A phenylalanine in a loop of the target, a CENP-V/GFA domain-containing protein from Actinomycetes, marked the site where CDR1 and CDR2 of the starting nanobody met. All structures and binding outcomes described here came from computation, and none was measured.

Target sequence: MSTSGTELRSGGCLCGKIKFTVVGEPDYPHTCSCPHCQKLSGGPMMSWVSFPLVGLVWTGASGTPSWYYTFEGETKRGFCPSCGSQLCALDDGGDTIAITLSALDEATDLIPVNQSFRGDAVTWLPQVSDTRHSVVG

Starting nanobody sequence: QVQLQESGGGLVQAGGSLRLSCAASGSIRSLYEMTWYRQAPGKQREWVATMSYFPKPEYASSVEGRFTLSRDNAKNTVYLQMNSLKPEDTAVYYCNLDGPLGGYWGQGTQVTVSS

The two are predicted to dock like this:
């Protein structure tokens, strides 16, 4: 079941003005229930997967997303200013970019393997299990 | 890229204490959540304790009152103080960093509690 890191995936915002492609191995599909993810999404969580930053290309007519620092000088969230879609997160100086699963055109194979910040999660929604270590050598 | 290095494991008699350390490198200001897990041979990995930037430290019921998390931000290090150790605490202890930019794991440190 090995997929090479040369696979291209595409995605974008709801209105189509921000679009992208990524090339590289997807890493760590997961959900996050932290207060920032709840406030920014308006929901109980966001979902994420990371790719090598070097393989990212912004392809839409409006170019790159707008950015908001949730941790000033450290971590910023990329969104479409026209439709509000939350697309990605990026650390300053980092070499990976986290993409929201919902921003990808095809992500059914990217099953979350953990939920971060479970202690902040709402009580009315089942938690996502940590499955990263279910296979012991 | 963040690298995690656990240390402080070893052999200790029941009733004793150990202090585990998990030192993070790279982008230290983006640490959202640091979790200790443990895994005994033939068992599933067990959640032990979690500390986050949103300071809500939590502990598994099996360790509450005996284990204490603390954090030294200047050293980018989280500590697990383990007191009143029992043979049931014998395991490989793993440090994990979870956040929106990815999940990272250390290689683990062995804790062995003899009776």
């Amino acid at each position: 079941m090995s997929t090479s890191g040369t696979e291209l995936r595409s995605g974008g915002c709801l209105c189509g003005k921000i679009k992208f492609t990524v090339v590289g191995e997807p890493d760590y599909p997961h959900t996050c229930s932290c207060p920032h993810c709840q406030k920014l999404s308006g929901g109980p969580m966001m979902s994420w997967v990371s790719f090598p930053l070097v393989g990212l290309v912004w392809t839409g007519a409006s170019g790159t997303p707008s950015w908001y620092y949730t941790f000033e000088g450290e971590t910023k969230r990329g969104f479409c200013p026209s439709c509000g879609s939350q697309l990605c997160a990026l650390d300053d100086g980092g070499d990976t970019i986290a993409i929201t699963l919902s921003a990808l055109d095809e992500a059914t194979d990217l099953i979350p393997v953990n939920q971060s910040f479970r202690g902040d999660a709402v009580t009315w929604l089942p938690q996502v299990s940590d499955t990263r270590h279910s296979v012991v050598g | 890229q963040v690298q995690l290095q656990e240390s402080g494991g070893g052999l200790v008699q029941a009733g004793g204490s150990l202090r585990l350390s998990c030192a993070a490198s790279g982008s230290i200001r983006s640490l959202y959540e640091m979790t200790w897990y443990r895994q005994a041979p033939g068992k599933q990995r067990e959640w032990v304790a979690t500390m986050s930037y949103f300071p809500k430290p939590e502990y598994a019921s099996s360790v509450e009152g005996r284990f204490t998390l603390s954090r030294d931000n200047a050293k980018n290090t989280v500590y697990l103080q383990m007191n009143s150790l029992k043979p049931e605490d014998t395991a490989v202890y793993y440090c994990n960093l979870d956040g929106p930019l990815g999940g990272y794991w250390g290689q683990g440190t062995q804790v062995t509690v003899s009776s």

Numbering is sequential along each chain and follows no antibody scheme. At the start, binder Glu33, Ser52 and Phe54 surrounded that phenylalanine, Phe117, while CDR3 reached target Asp91 and Arg132. Each design was built on and compared with the best so far, the incumbent.

Following Arg29 to Pro in CDR1 and Leu101 to Ile in CDR3, predicted affinity increased, and this design became the incumbent. Binder position 29 stayed peripheral. Leu101 had rested on target Asp91, whereas Ile101 lay against Thr96 and Ala98 and made a backbone hydrogen bond to Ser50. Binder Arg45 also gained a salt bridge to target Asp130, though near the like charge of Arg132. Isoleucine's shape may have suited its small neighbours, but neither replacement was tested alone.

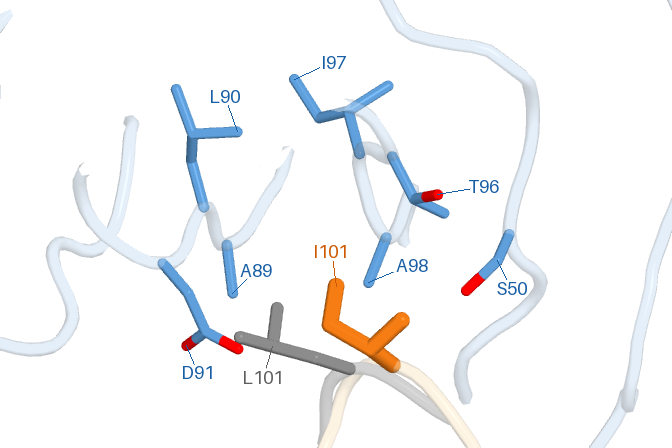
Leu101 to Ile near target Ser50, Asp91, Thr96 and Ala98, with the old side chain gray, the new one orange and target residues blue. In every panel, a dashed line is a polar contact in that particular model; the description keeps to bonds found in a majority of the models.

With Ile101 to Val and Gly102 to Asn in CDR3, modelled recognition deteriorated, and both were dropped. The shorter valine met target Trp48, Ala89 and Ala98, and the asparagine hydrogen-bonded to Ser50 and Asp91. However, the binder shifted, losing CDR2 contacts with target His36, Phe71 and Phe117, which perhaps outweighed the new bonds.

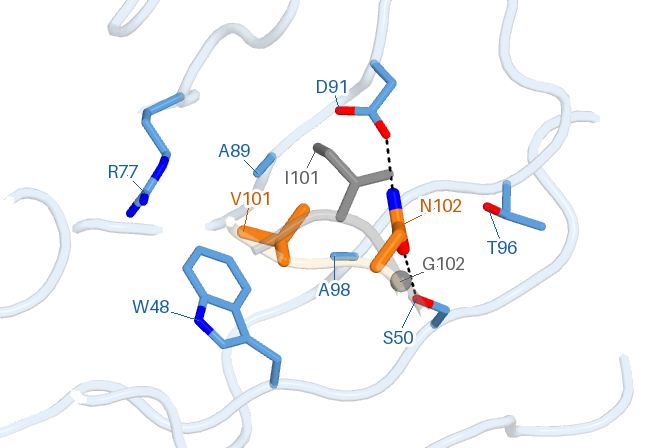
Ile101 to Val and Gly102 to Asn near target Trp48, Ser50 and Asp91, with the old binder laid onto the new pose.

According to the prediction, Ser30 to Arg in CDR1 made the binder better at holding the target, and it was kept. Serine had touched target Phe71 and hydrogen-bonded to Glu74. Arginine preserved the Phe71 contact and the backbone bond to Glu74, while lying along that glutamate and forming a salt bridge with it. Its length and positive charge probably explained the gain.

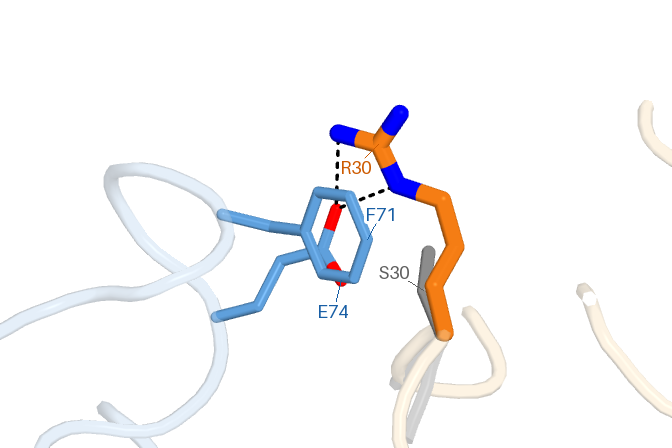
Ser30 to Arg beside target Phe71 and Glu74.

Against the incumbent, the design with Arg30 to Thr and Tyr53 to Phe ranked lower for predicted binding and was set aside. In CDR2, Phe53 reached target Cys34, His36 and Phe117 as well as Phe71. Threonine still hydrogen-bonded to target Glu74 but could not pair with its charge, a loss the wider aromatic contact apparently did not repay.

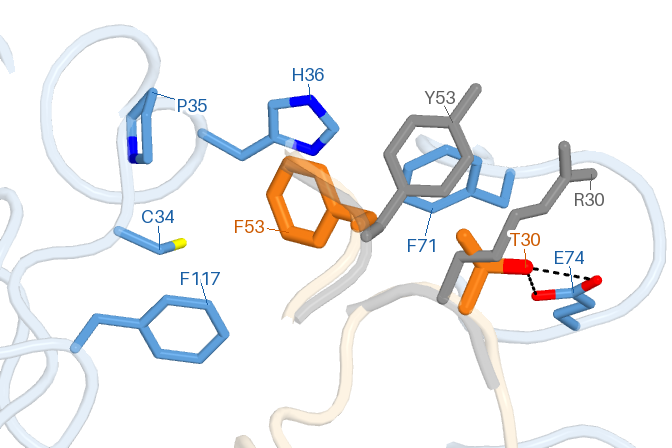
Arg30 to Thr and Tyr53 to Phe near target His36, Phe71, Glu74 and Phe117.

Computed affinity was roughly maintained after Pro29 to His, so the incumbent stayed. Histidine leaned on target Glu74 and Asp91, which proline had only grazed, but the added contact brought no evident benefit.

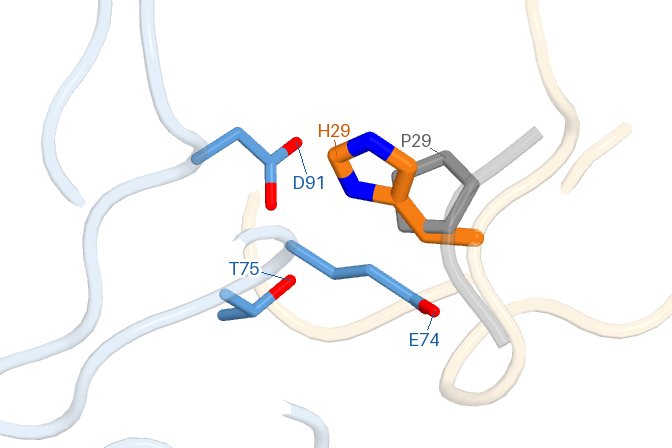
Pro29 to His beside target Glu74, Thr75 and Asp91.

With Phe54 to Met in CDR2 and Pro100 to Gly in CDR3, predicted recognition deteriorated sharply, and neither was kept. Methionine gave up the ring's contacts with target Pro35, His36 and Phe117. Glycine exchanged proline's contact with target Trp48 for a backbone bond to His30, and the binder moved. Lost nonpolar contact and a more flexible CDR3 may both have contributed.

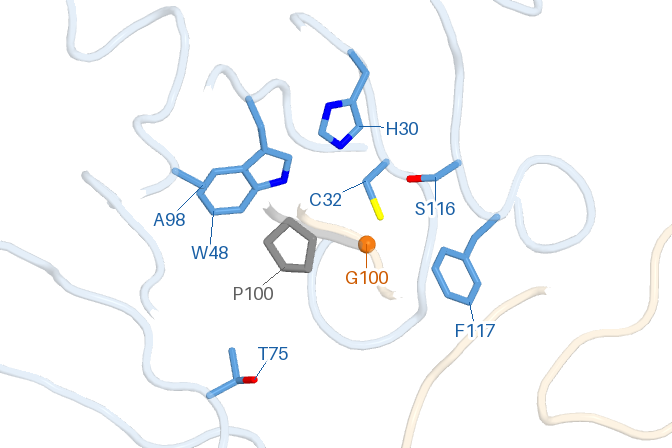
Pro100 to Gly near target His30 and Trp48.

Glu33 to Met in CDR1 with Ile101 to Gln was predicted to make the binder far worse at holding the target, and was discarded. Methionine stayed against target Phe117 but lost glutamate's hydrogen bond to its backbone. Glutamine added hydrogen bonds to target Ala89, Thr96, Ile97 and Ala98, while binder Gly99 and Pro100 lost their contacts with target His30 and Trp48. Burying an amide costs its bonds to water, so the new bonds may have gained little.

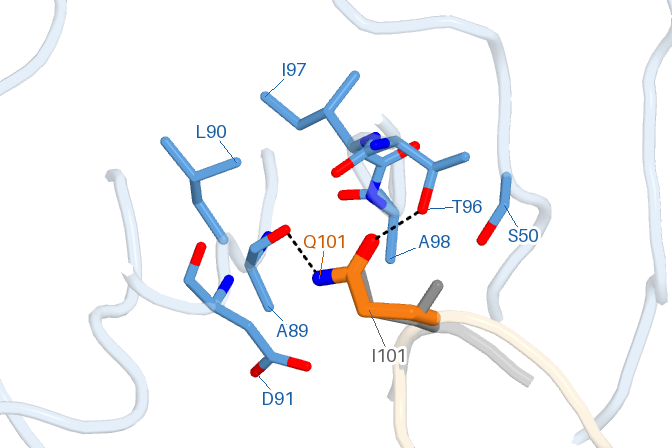
Ile101 to Gln among target Ala89, Thr96, Ile97 and Ala98.

The design with Asp98 to Glu in CDR3 ranked below the incumbent for computed binding and went no further. Glutamate kept the hydrogen bonds to target Tyr28 and Asn114 and added a salt bridge to Arg132. It no longer nestled against Tyr28 and Ser116, however, and binder Trp105 left target Arg132, suggesting that the shorter acid fitted better.

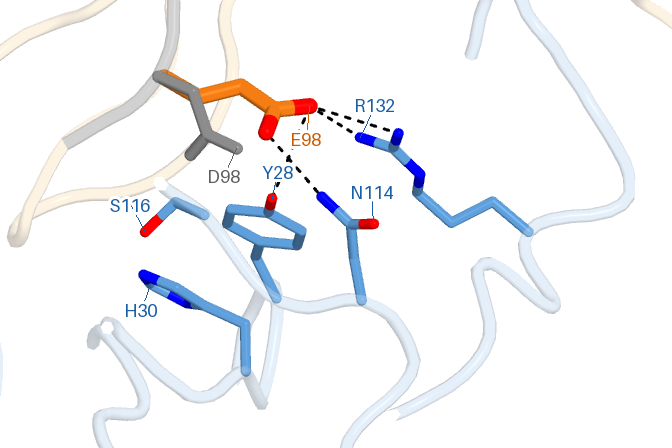
Asp98 to Glu near target Tyr28, Asn114, Ser116 and Arg132.

Expected affinity decreased following Arg30 to Ser and Ser52 to Asn, leaving the incumbent in place. Asparagine in CDR2 made fuller contact with target Phe117, but the salt bridge to Glu74 disappeared. Since serine had already compared poorly with arginine at binder position 30, the reversal was the likely cause.

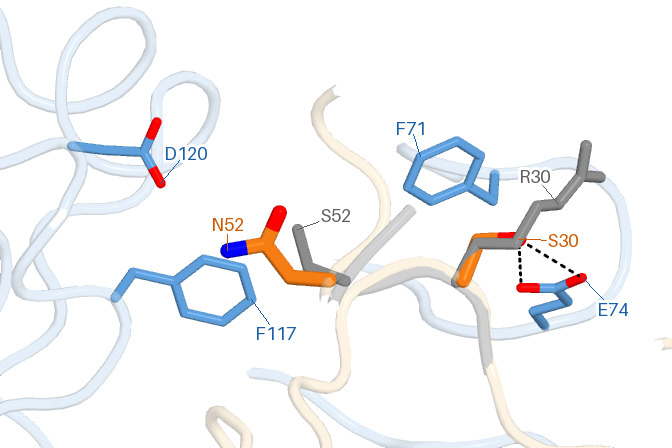
Arg30 to Ser and Ser52 to Asn near target Phe71, Glu74 and Phe117.

With Tyr32 to Asp in CDR1 and Phe54 to His, modelled recognition deteriorated, and both were dropped. Tyrosine had lain against target Asp91 and hydrogen-bonded to it, whereas aspartate, possibly repelled by that acid, found no lasting partner. Histidine retained target Pro35 and bonded to Asp120 but lost His36 and Phe117.

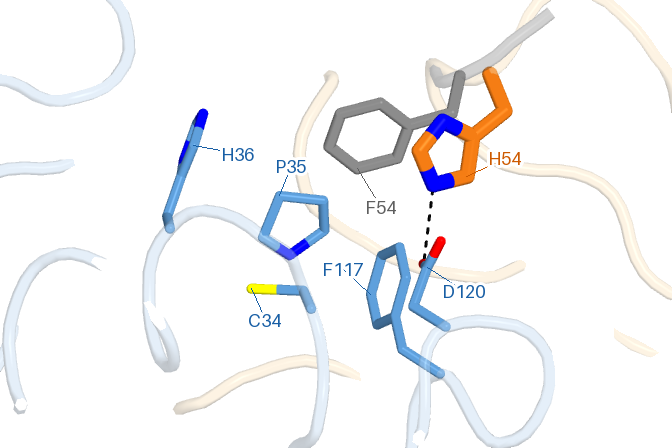
Phe54 to His near target Pro35, His36, Phe117 and Asp120.

In the prediction, Pro29 to Asp weakened the binder's hold, so proline remained. Aspartate merely brushed target Phe71. Binder Arg30 gained a salt bridge to target Asp91 but lost its backbone bond to Glu74, and binder Leu31 left target Thr75. Placing an acid near two target acids may have rearranged CDR1. Losing proline seemed less important, since histidine had been tolerated.

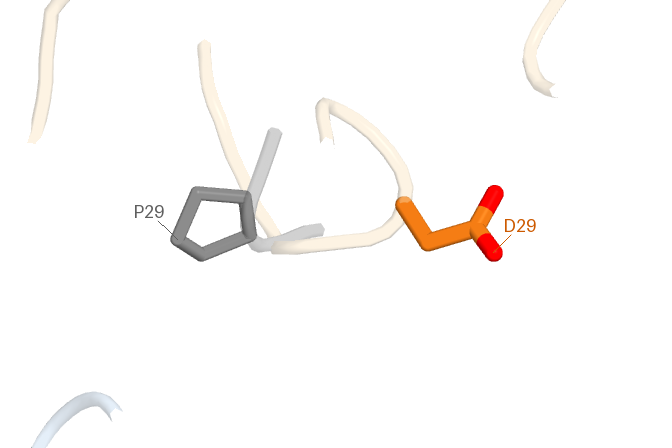
Pro29 to Asp, with the old binder laid onto the new pose.

The Glu33 to Trp design ranked far below the incumbent for predicted binding and was rejected. Tryptophan touched target Phe71 and Phe117 but lacked the bond to the Phe117 backbone. The binder shifted, and its Tyr32 and Arg45 lost their bonds to target Asp91 and Asp130, respectively. Both the ring's bulk and the missing hydrogen bond were plausible causes.

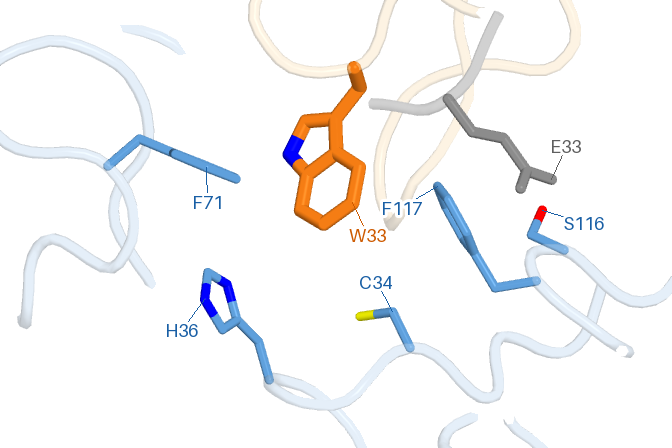
Glu33 to Trp beside target Phe71 and Phe117.

Computed affinity fell steeply following Asn96 to Arg in CDR3, which was not kept. Asparagine had scarcely reached target Arg132, while arginine pressed a second positive charge against it. Repulsion probably dominated, even though binder Asp98 gained a salt bridge to Arg132. Binder Arg45 also lost its bridge to target Asp130.

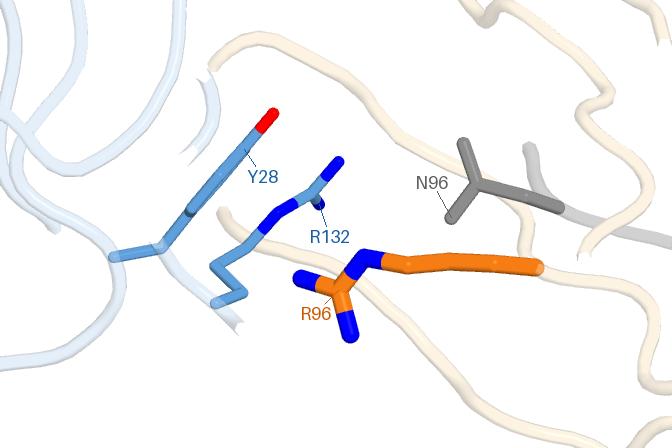
Asn96 to Arg near target Tyr28 and Arg132.

With Phe54 to Leu and Gly103 to Ser, predicted recognition improved, giving a new incumbent. Leucine kept nonpolar contact with target Pro35 and Phe117, though not His36. In CDR3, serine settled against target Tyr28, which glycine had hardly met, and hydrogen-bonded to Arg132, as binder Asn96 now did too. Neutral polar partners appeared to suit that arginine, although credit could not be divided between the replacements.

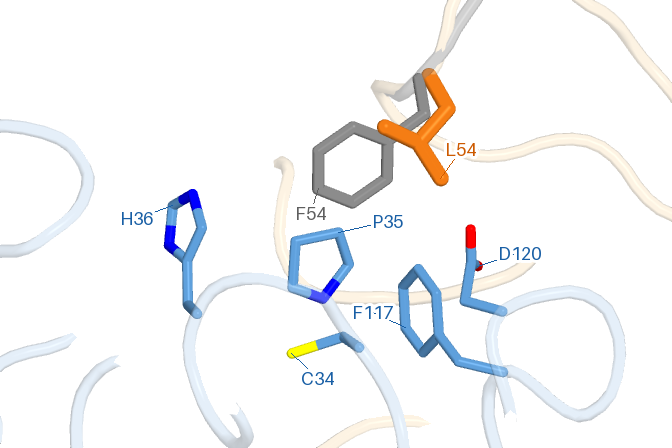
Phe54 to Leu near target Pro35, His36 and Phe117.

Tyr32 to Leu with Ser103 to Ala left the binder's modelled hold far weaker, and the incumbent stood. Leucine abandoned target Asp91, and alanine kept Tyr28 but could not bond to Arg132. Binder Arg30 also lost its backbone bond to target Glu74. Each replacement removed a hydroxyl, and either loss could have mattered.

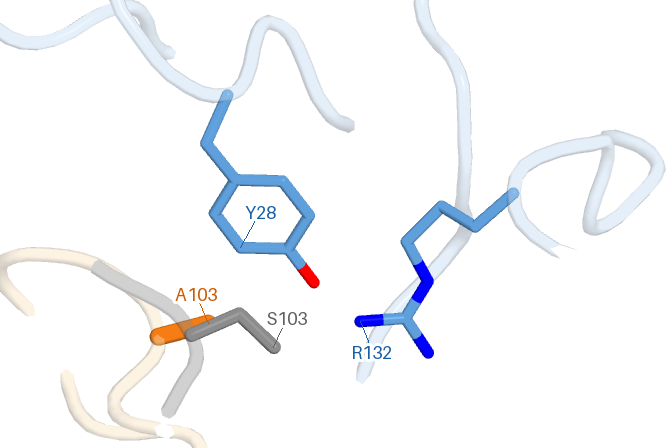
Ser103 to Ala beside target Tyr28 and Arg132.

Benchmarked against the incumbent, Gly99 to Ser in CDR3 ranked lower for predicted binding and was dropped. The backbone bond to target His30 survived, so the residue's own contacts did not explain the decline. Binder Asn96 lost its bond to target Arg132 and binder Ile101 left target Ala98, hinting that the added side chain disturbed the loop.

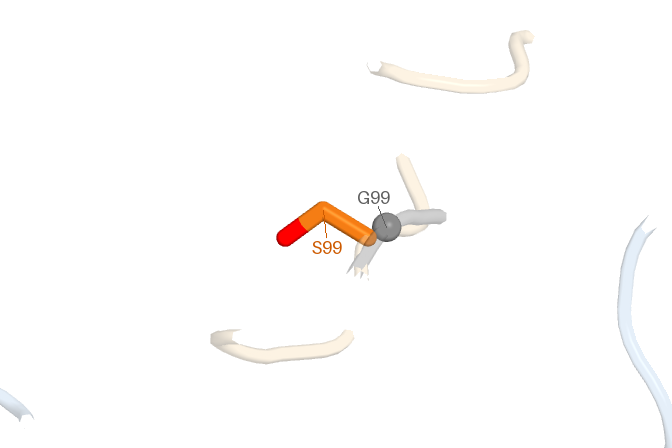
Gly99 to Ser in the binder.

The best design overall carried Arg29 to Pro, Ser30 to Arg, Phe54 to Leu, Leu101 to Ile and Gly103 to Ser. It ranked far above the start for predicted binding, and its interface was modelled with confidence.

Final sequence: QVQLQESGGGLVQAGGSLRLSCAASGSIPRLYEMTWYRQAPGKQREWVATMSYLPKPEYASSVEGRFTLSRDNAKNTVYLQMNSLKPEDTAVYYCNLDGPIGSYWGQGTQVTVSS

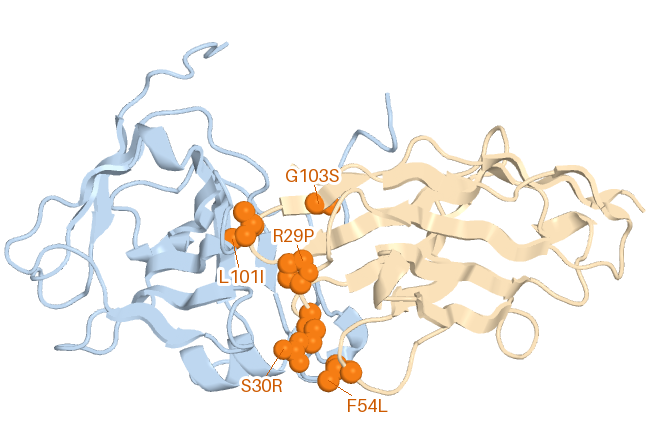
The whole final complex, with the target pale blue, the binder pale orange and side chains that differ from the start as orange spheres.

In the binder's CDR1, the predictions favored arginine at 30 to pair with target Glu74 and glutamate at 33 to bond to the Phe117 backbone. In CDR3 they favored neutral Asn96 beside target Arg132, short Asp98 against target Tyr28, and Gly99 at target His30. Paired replacements gave less direct support to binder Tyr32 at target Asp91, a nonpolar leucine at 54 against target Pro35 and Phe117, isoleucine at 101 over target Ala89, Thr96 and Ala98, and a small hydroxyl-bearing residue at 103 for target Arg132. The predictions disfavored an acid at binder position 29, a bulky ring at 33 and a positive charge at 96, and they generally did not reward extra polar bonds that came at the expense of existing packing.